Side-chain changes in a minibinder against a Bacteroidota AraC/XylS-type protein

The target was an HTH AraC/XylS-type domain-containing protein from Bacteroidota, and the sequence used may represent one domain of it.

Target sequence: MKKNQDIRRILCLIGQLIVKIIYKKLHKTNKDNKLTRNSSIIYRSDSVLKRDKLFLNQNLQIGKLAKEVGTNRTYLSRSIKSIKGTTFADYINFHRIAYAKEYMMNYSKAKTDSTINNMTSYLTSYKTNARGNSKCYSKSNSISSTTIDDLAIVSGFGSKRNFIRYFKKIEGITPGQYMKGLMVRQK

The site was mostly helical, with a hydrophobic stretch bordered by polar and charged residues. The binder was a 67-residue minibinder with two helices joined by a loop.

Starting binder: HSKEEEEEEEKRDIELILRLVQLAMYYQDRMQDPGSGFTDEDLMVYIRILMMLIVLIMRLDEYQARQ

Computed backbone of the complex, before any changes:
Amino acid sequence: MKKNQDIRRILCLIGQLIVKIIYKKLHKTNKDNKLTRNSSIIYRSDSVLKRDKLFLNQNLQIGKLAKEVGTNRTYLSRSIKSIKGTTFADYINFHRIAYAKEYMMNYSKAKTDSTINNMTSYLTSYKTNARGNSKCYSKSNSISSTTIDDLAIVSGFGSKRNFIRYFKKIEGITPGQYMKGLMVRQK
Amino acid sequence: HSKEEEEEEEKRDIELILRLVQLAMYYQDRMQDPGSGFTDEDLMVYIRILMMLIVLIMRLDEYQARQ
Repeated sequence: MKKNQDIRRILCLIGQLIVKIIYKKLHKTNKDNKLTRNSSIIYRSDSVLKRDKLFLNQNLQIGKLAKEVGTNRTYLSRSIKSIKGTTFADYINFHRIAYAKEYMMNYSKAKTDSTINNMTSYLTSYKTNARGNSKCYSKSNSISSTTIDDLAIVSGFGSKRNFIRYFKKIEGITPGQYMKGLMVRQK
Repeated sequence: HSKEEEEEEEKRDIELILRLVQLAMYYQDRMQDPGSGFTDEDLMVYIRILMMLIVLIMRLDEYQARQ
């Protein structure tokens, strides 16, 4: 693990703590203005979504999220529009796409490690084969349609088509193209 | 400063805090996004945002202490 990655993680955690302190202080001041209220609701909503991964539920309703946040549908809907500039559906899909990217990153690393492990296993099997018989094979690192189907399901999208459409809307390229680029950079 | 001037200054600081918080959270999301292209320059901007937030928190504490 690189030093810059560890520094980034620490600074990210420090920043998250600072934001938490700010919202606690703003709550205590009891400053009842629209911007403070909407910002606090979105901060809590993002926190609940990440903590409980509610966005993975394909059928997540705004009323369910509002209850978990400790607000009502009207305030949550207004907060999403005011702070994020989007609809509830797009707000949730943004979280789903972020999760899908993390999943693809971990999948890419696991596949690279498996390739290394397969080479090690092959060498071990070669020595074992000098005493008996066994064969091992290694798989290519090509991306399959089944992998994209799994990403759509894991991310909480209702269909592969919706997943690809929204992923391309956010990233400018398809999930397959994105994942292929991750594998090239990993090499 | 008059009481009204202090109230206006506090309101302005709170608005700036909230904008900086959203920008900080945007940078946090990018740091965790493997495809974002987050650079060391972006990290320096993030550090500056955090430093500004710390200063503004201290000013917010001062407003509360005067009440």

All structures were computed, and every change in binding reflects how a predictive model judged the interface, with nothing measured.

In the starting design, the binder's first helix lay along target I22, Y23, L26 and L35, and its second along target L11, I18 and I22. Acidic binder residues paired with target R8, K25, K31, K50 and K101. Mutations below always refer to the binder.

1. The L18V, V21A mutant seemed, by prediction, to bind more strongly than the starting design. In the first helix, L18 had touched target Y23, L26, L35 and T36, whereas valine kept only L35. V21 had met target V19, I22 and Y23, and alanine kept only Y23. Smaller side chains may have let the helix settle better, as new hydrogen bonds formed from binder P34 and D40 to target R185 and N4. Neither mutation could be credited alone, and both were carried forward.

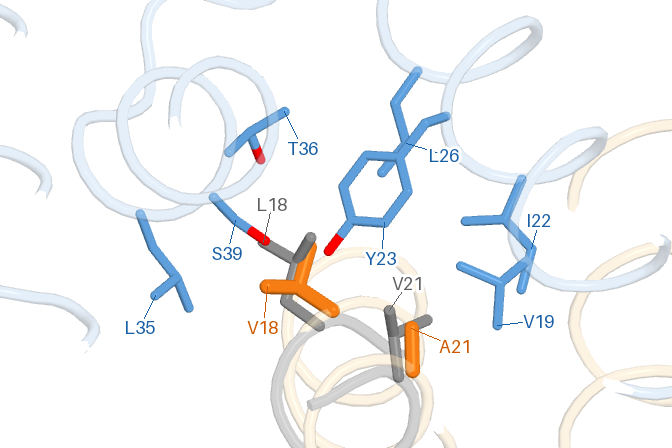
L18V and V21A near target V19, I22, Y23, L26, L35 and T36, with old side chains in gray, new ones in orange and target residues in blue. Dashes in these pictures mark polar contacts in a single prediction; the text goes by what most predictions agree on, which may be fewer bonds.

2. L53F yielded a binder predicted to grip the target less firmly than the best design so far. Phenylalanine met target I18 and I22 from the second helix, as leucine had, but binder L50 lost target I18 and the newly gained hydrogen bonds disappeared. The rigid ring probably crowded its neighbours, and leucine was retained.

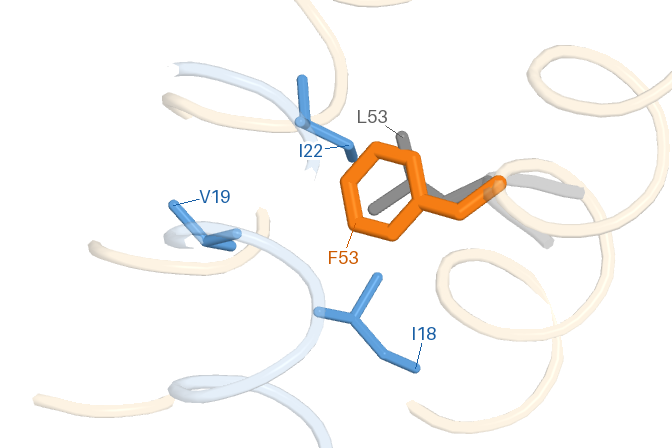
L53F beside target I18, V19 and I22.

3. The predicted effect of V18F on affinity was detrimental. The ring reached target Y23, L26, T36 and S39 but gave up valine's contact with L35, which binder E15 also lost. Wider contact was therefore no advantage, perhaps because the bulk displaced the helix. Valine stayed.

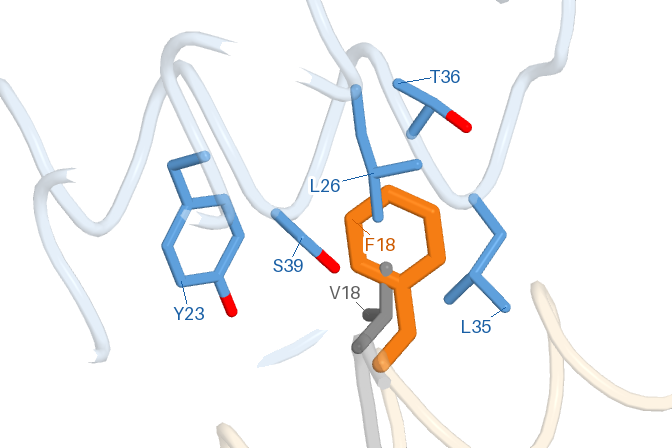
V18F among target Y23, L26, L35, T36 and S39.

4. For Q28H with D33W, the prediction was greatly reduced binding. Histidine preserved the first helix's contacts with target C12 and Q16 and added a hydrogen bond to Q16. In the loop, D33 had formed a salt bridge with target K101 and a hydrogen bond with Y178, despite lying near the like-charged E171. Tryptophan found no stable partner, and binder P34 lost target L182 and R185. Loss of the loop's anchoring was a plausible cause, though not isolated, and both mutations were discarded.

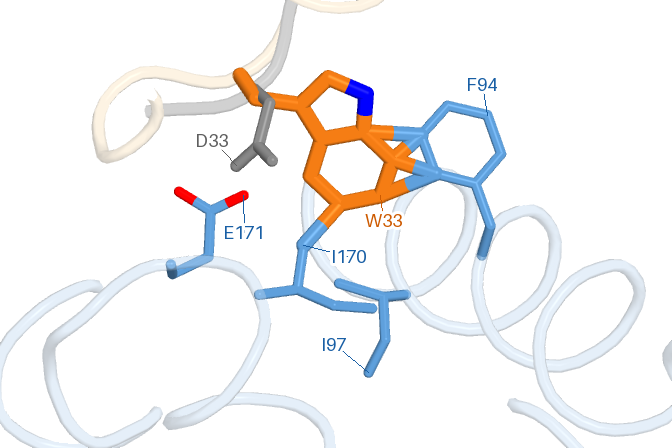
D33W near target F94, I97, I170 and E171, with the old binder laid onto the new pose.

5. When D33R and D40Y were introduced, the binder was expected to bind less strongly. Arginine rested against target A98 in place of the bonds to K101 and Y178. At the start of the second helix, tyrosine made no lasting contact where D40 had bonded to target N4 and R8. Each mutation removed an acid from a basic partner, so either could have been responsible, and neither was kept.

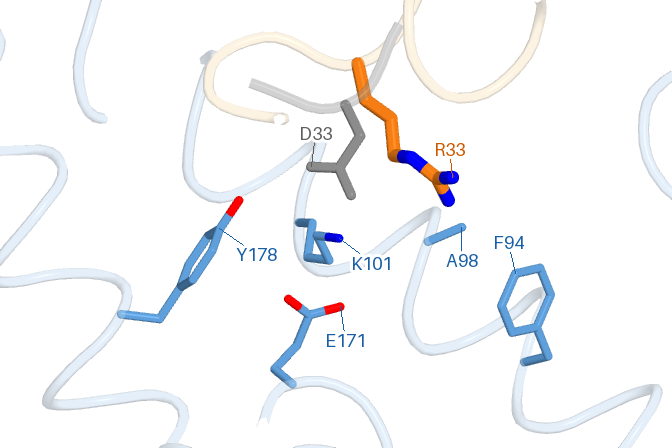
D33R with target F94, A98, K101, E171 and Y178.

6. The D33Q, P34W, T39Y loop mutant appeared in the model to bind about as strongly as the best design so far. Glutamine replaced the salt bridge to target K101 with a hydrogen bond and removed the like-charge pairing with E171. Tryptophan kept proline's contact with target M105 but lost L182 and R185, while tyrosine lost threonine's marginal contact with target R8. A neutral polar partner for K101 may thus have sufficed. The mutant was not adopted.

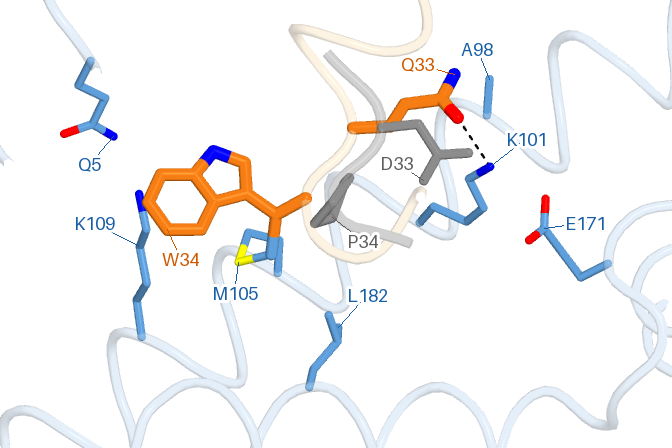
P34W and D33Q near target K101, M105, E171 and L182.

7. L43Q with Y46Q gave a binder with a weaker predicted grip. In the second helix, L43 had lain against target R8 and L11, which glutamine only grazed. Y46 had contacted target L11 and C12 and hydrogen-bonded to the L11 backbone, whereas glutamine kept only the L11 packing. Binder D40 also lost target N4 and R8. Flexible amides probably covered this patch poorly, and the pair was dropped.

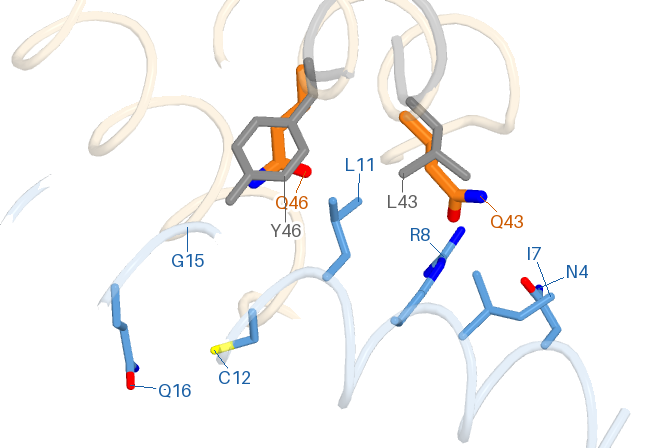
L43Q and Y46Q facing target I7, R8, L11 and C12.

8. The computed effect of E15N, I17M and Q64N on affinity was beneficial. In the first helix, asparagine kept glutamate's contact with target L35 and added a hydrogen bond to N33, while methionine met target I22 as isoleucine had. Near the binder's C-terminus, N64 lost a faint contact with target T29, and binder L60 gained target K25. The new hydrogen bond offered a possible explanation, but was not tested separately. All three mutations were carried forward.

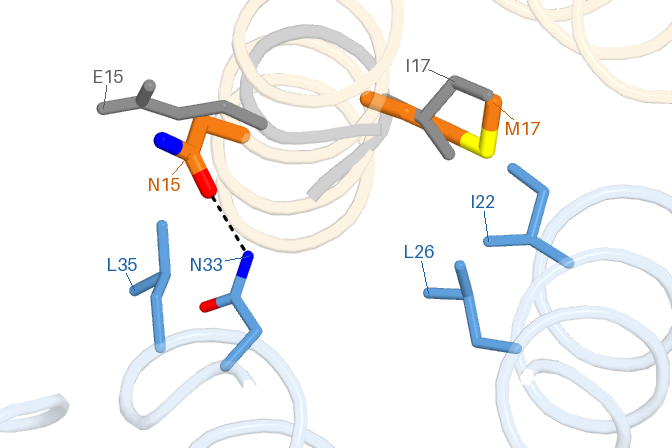
E15N and I17M beside target I22, L26, N33 and L35.

9. For L53N, the model predicted essentially unchanged binding. Asparagine kept target I22 but lost I18, while binder M17 gained target L26 and binder A21 gained target I22. These shifts may have compensated, suggesting that position 53 tolerated a smaller polar residue better than a larger ring. Leucine remained.

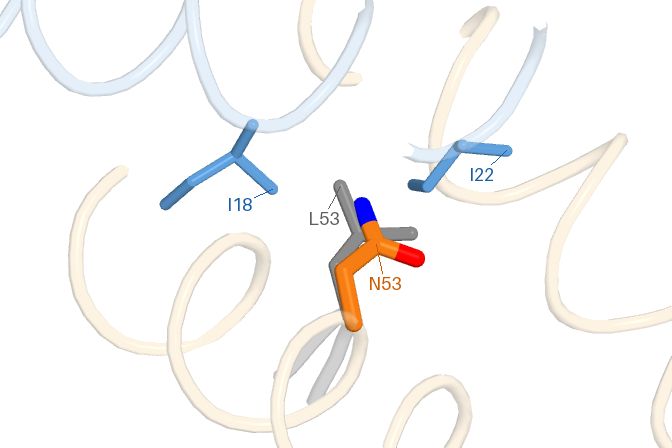
L53N next to target I18 and I22.

10. With E10W and Y46I, the binder was expected to bind far less strongly. Early in the first helix, tryptophan exchanged a slight contact with target K31 for equally slight ones with T29 and N33. Isoleucine scarcely reached target L11 and lost tyrosine's backbone hydrogen bond and C12 contact. Binder N15 also lost its bond to target N33. Both ends of the interface were disturbed, so the loss could not be assigned to one mutation, and both were rejected.

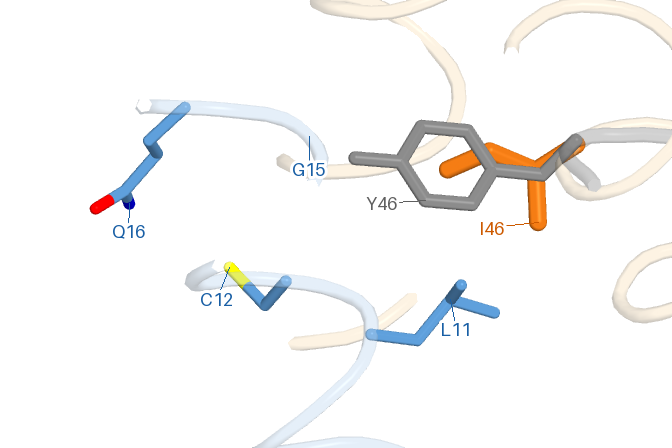
Y46I opposite target L11, C12, G15 and Q16.

11. The Y46L mutant seemed to bind less strongly in the model than the best design so far. Leucine still touched target L11 but could neither bond to its backbone nor reach C12, and binder Q28 shifted from target C12 and Q16 to G15. This single mutation showed that tyrosine mattered, presumably through its reach and its hydroxyl group. Y46 was retained.

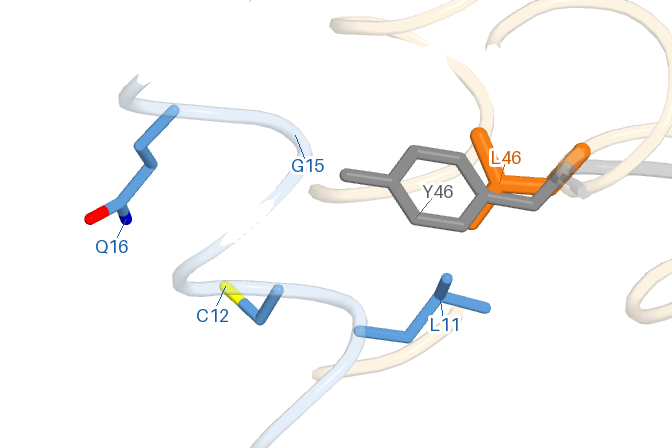
Y46L with target L11, C12, G15 and Q16.

12. Q22L yielded a binder predicted to hold the target more firmly. Glutamine, in the first helix, had only brushed target Y23, S39 and I83. Leucine sat against S39 and I83, and binder V18 gained target T36. A nonpolar side chain probably suited the surface of I83 better than an amide did. The mutation was carried forward.

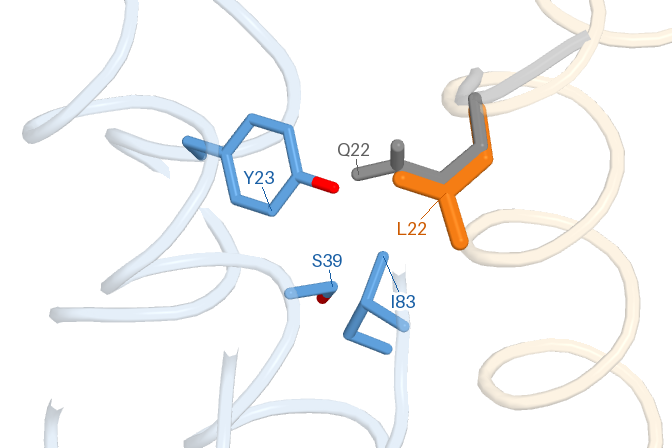
Q22L near target Y23, S39 and I83.

13. The expected effect of A21S, Y46M and L60Y on affinity was detrimental. Serine firmed up alanine's marginal contacts with target V19 and Y23. Late in the second helix, where L60 had touched target T29, tyrosine lay against K25 and L26 and hydrogen-bonded to T29 and N30. Methionine, however, kept only target L11, losing C12 and the backbone bond. As with Y46L, that loss may have been costly, here outweighing any gains. None of the mutations was kept.

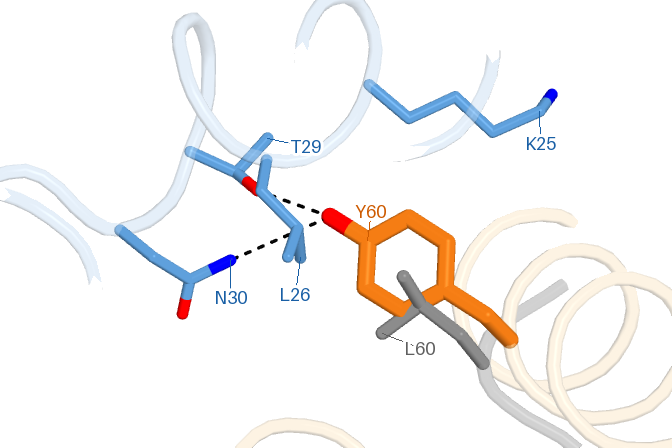
L60Y beside target K25, L26, T29 and N30.

14. For L43H with N64Y, the prediction was no real change in binding. Histidine kept target R8 but lost L11, and binder F38 lost its backbone hydrogen bond to R8. Tyrosine made fuller contact with target T29 than asparagine had. The changes may have offset each other or mattered little, and they were not adopted.

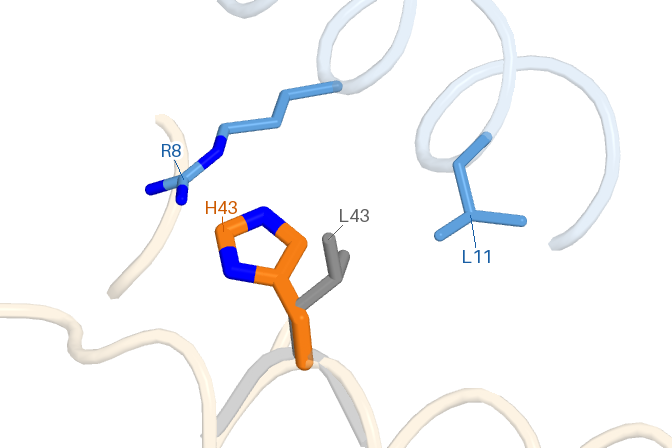
L43H facing target R8 and L11.

15. When L53F was introduced into the current design, it was again expected to bind less strongly. Phenylalanine retained leucine's contacts with target I18 and I22, but both L50 and I54 of the binder lost target I18. The repeated result supported the inference that the ring crowded this part of the helix. Leucine stayed.

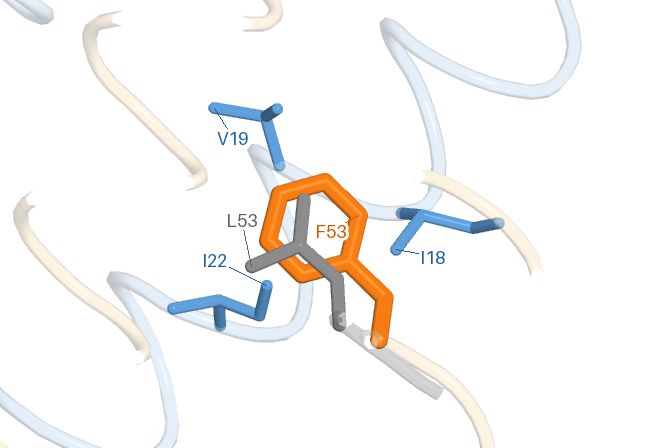
L53F against target I18, V19 and I22.

16. The V18E mutant appeared, by prediction, to bind far less strongly than the best design so far. Glutamate kept valine's contacts with target L35 and T36 and even hydrogen-bonded to T36, including its backbone. However, binder N15 lost its bond to target N33, and binder R19 lost target L35. Burying a charge in largely nonpolar surroundings probably cost more than the new bonds returned, and valine was retained.

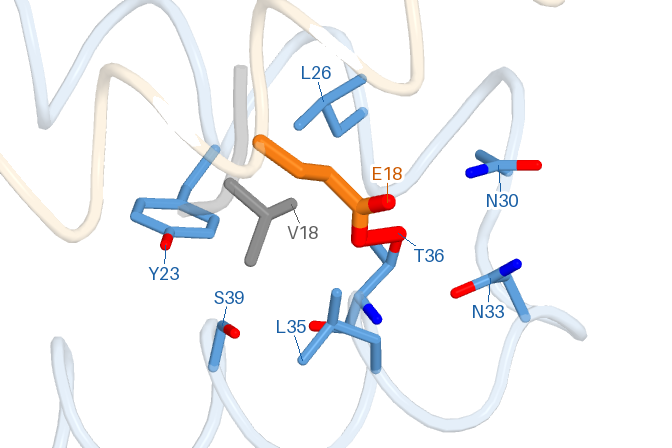
V18E among target Y23, L26, N33, L35, T36 and S39.

The best design overall was mutant 12, carrying E15N, I17M, L18V, V21A, Q22L and Q64N. It was predicted to bind far more strongly than the starting design, with a confidently modelled interface.

Final binder: HSKEEEEEEEKRDINLMVRLALLAMYYQDRMQDPGSGFTDEDLMVYIRILMMLIVLIMRLDEYNARQ

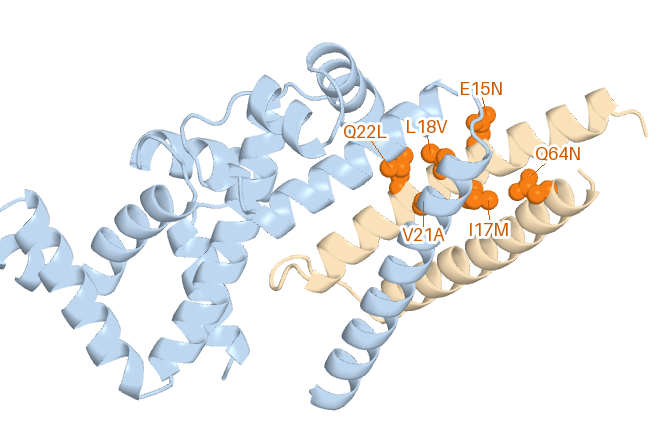
The final complex, with the target in pale blue, the binder in pale orange and side chains that differ from the start as orange spheres.

On the binder's first helix, the predictions favored compact nonpolar residues: valine at 18 against target L35 and T36, leucine at 22 against target S39 and I83, and, though never tested alone, alanine at 21. Asparagine at 15, bonded to target N33, also belonged to a favorable combination. On the second helix, they favored tyrosine at 46 against target L11 and C12, with aliphatic residues at 50, 53, 54 and 57 covering target I18 and I22, although 53 also accepted asparagine. Around this core, the modelled interface paired D40 with target R8 and an acid or amide at 33 with target K101. The predictions disfavored phenylalanine at 18 or 53, glutamate at 18 and every tested replacement of Y46, as well as combinations that placed tryptophan or arginine at 33.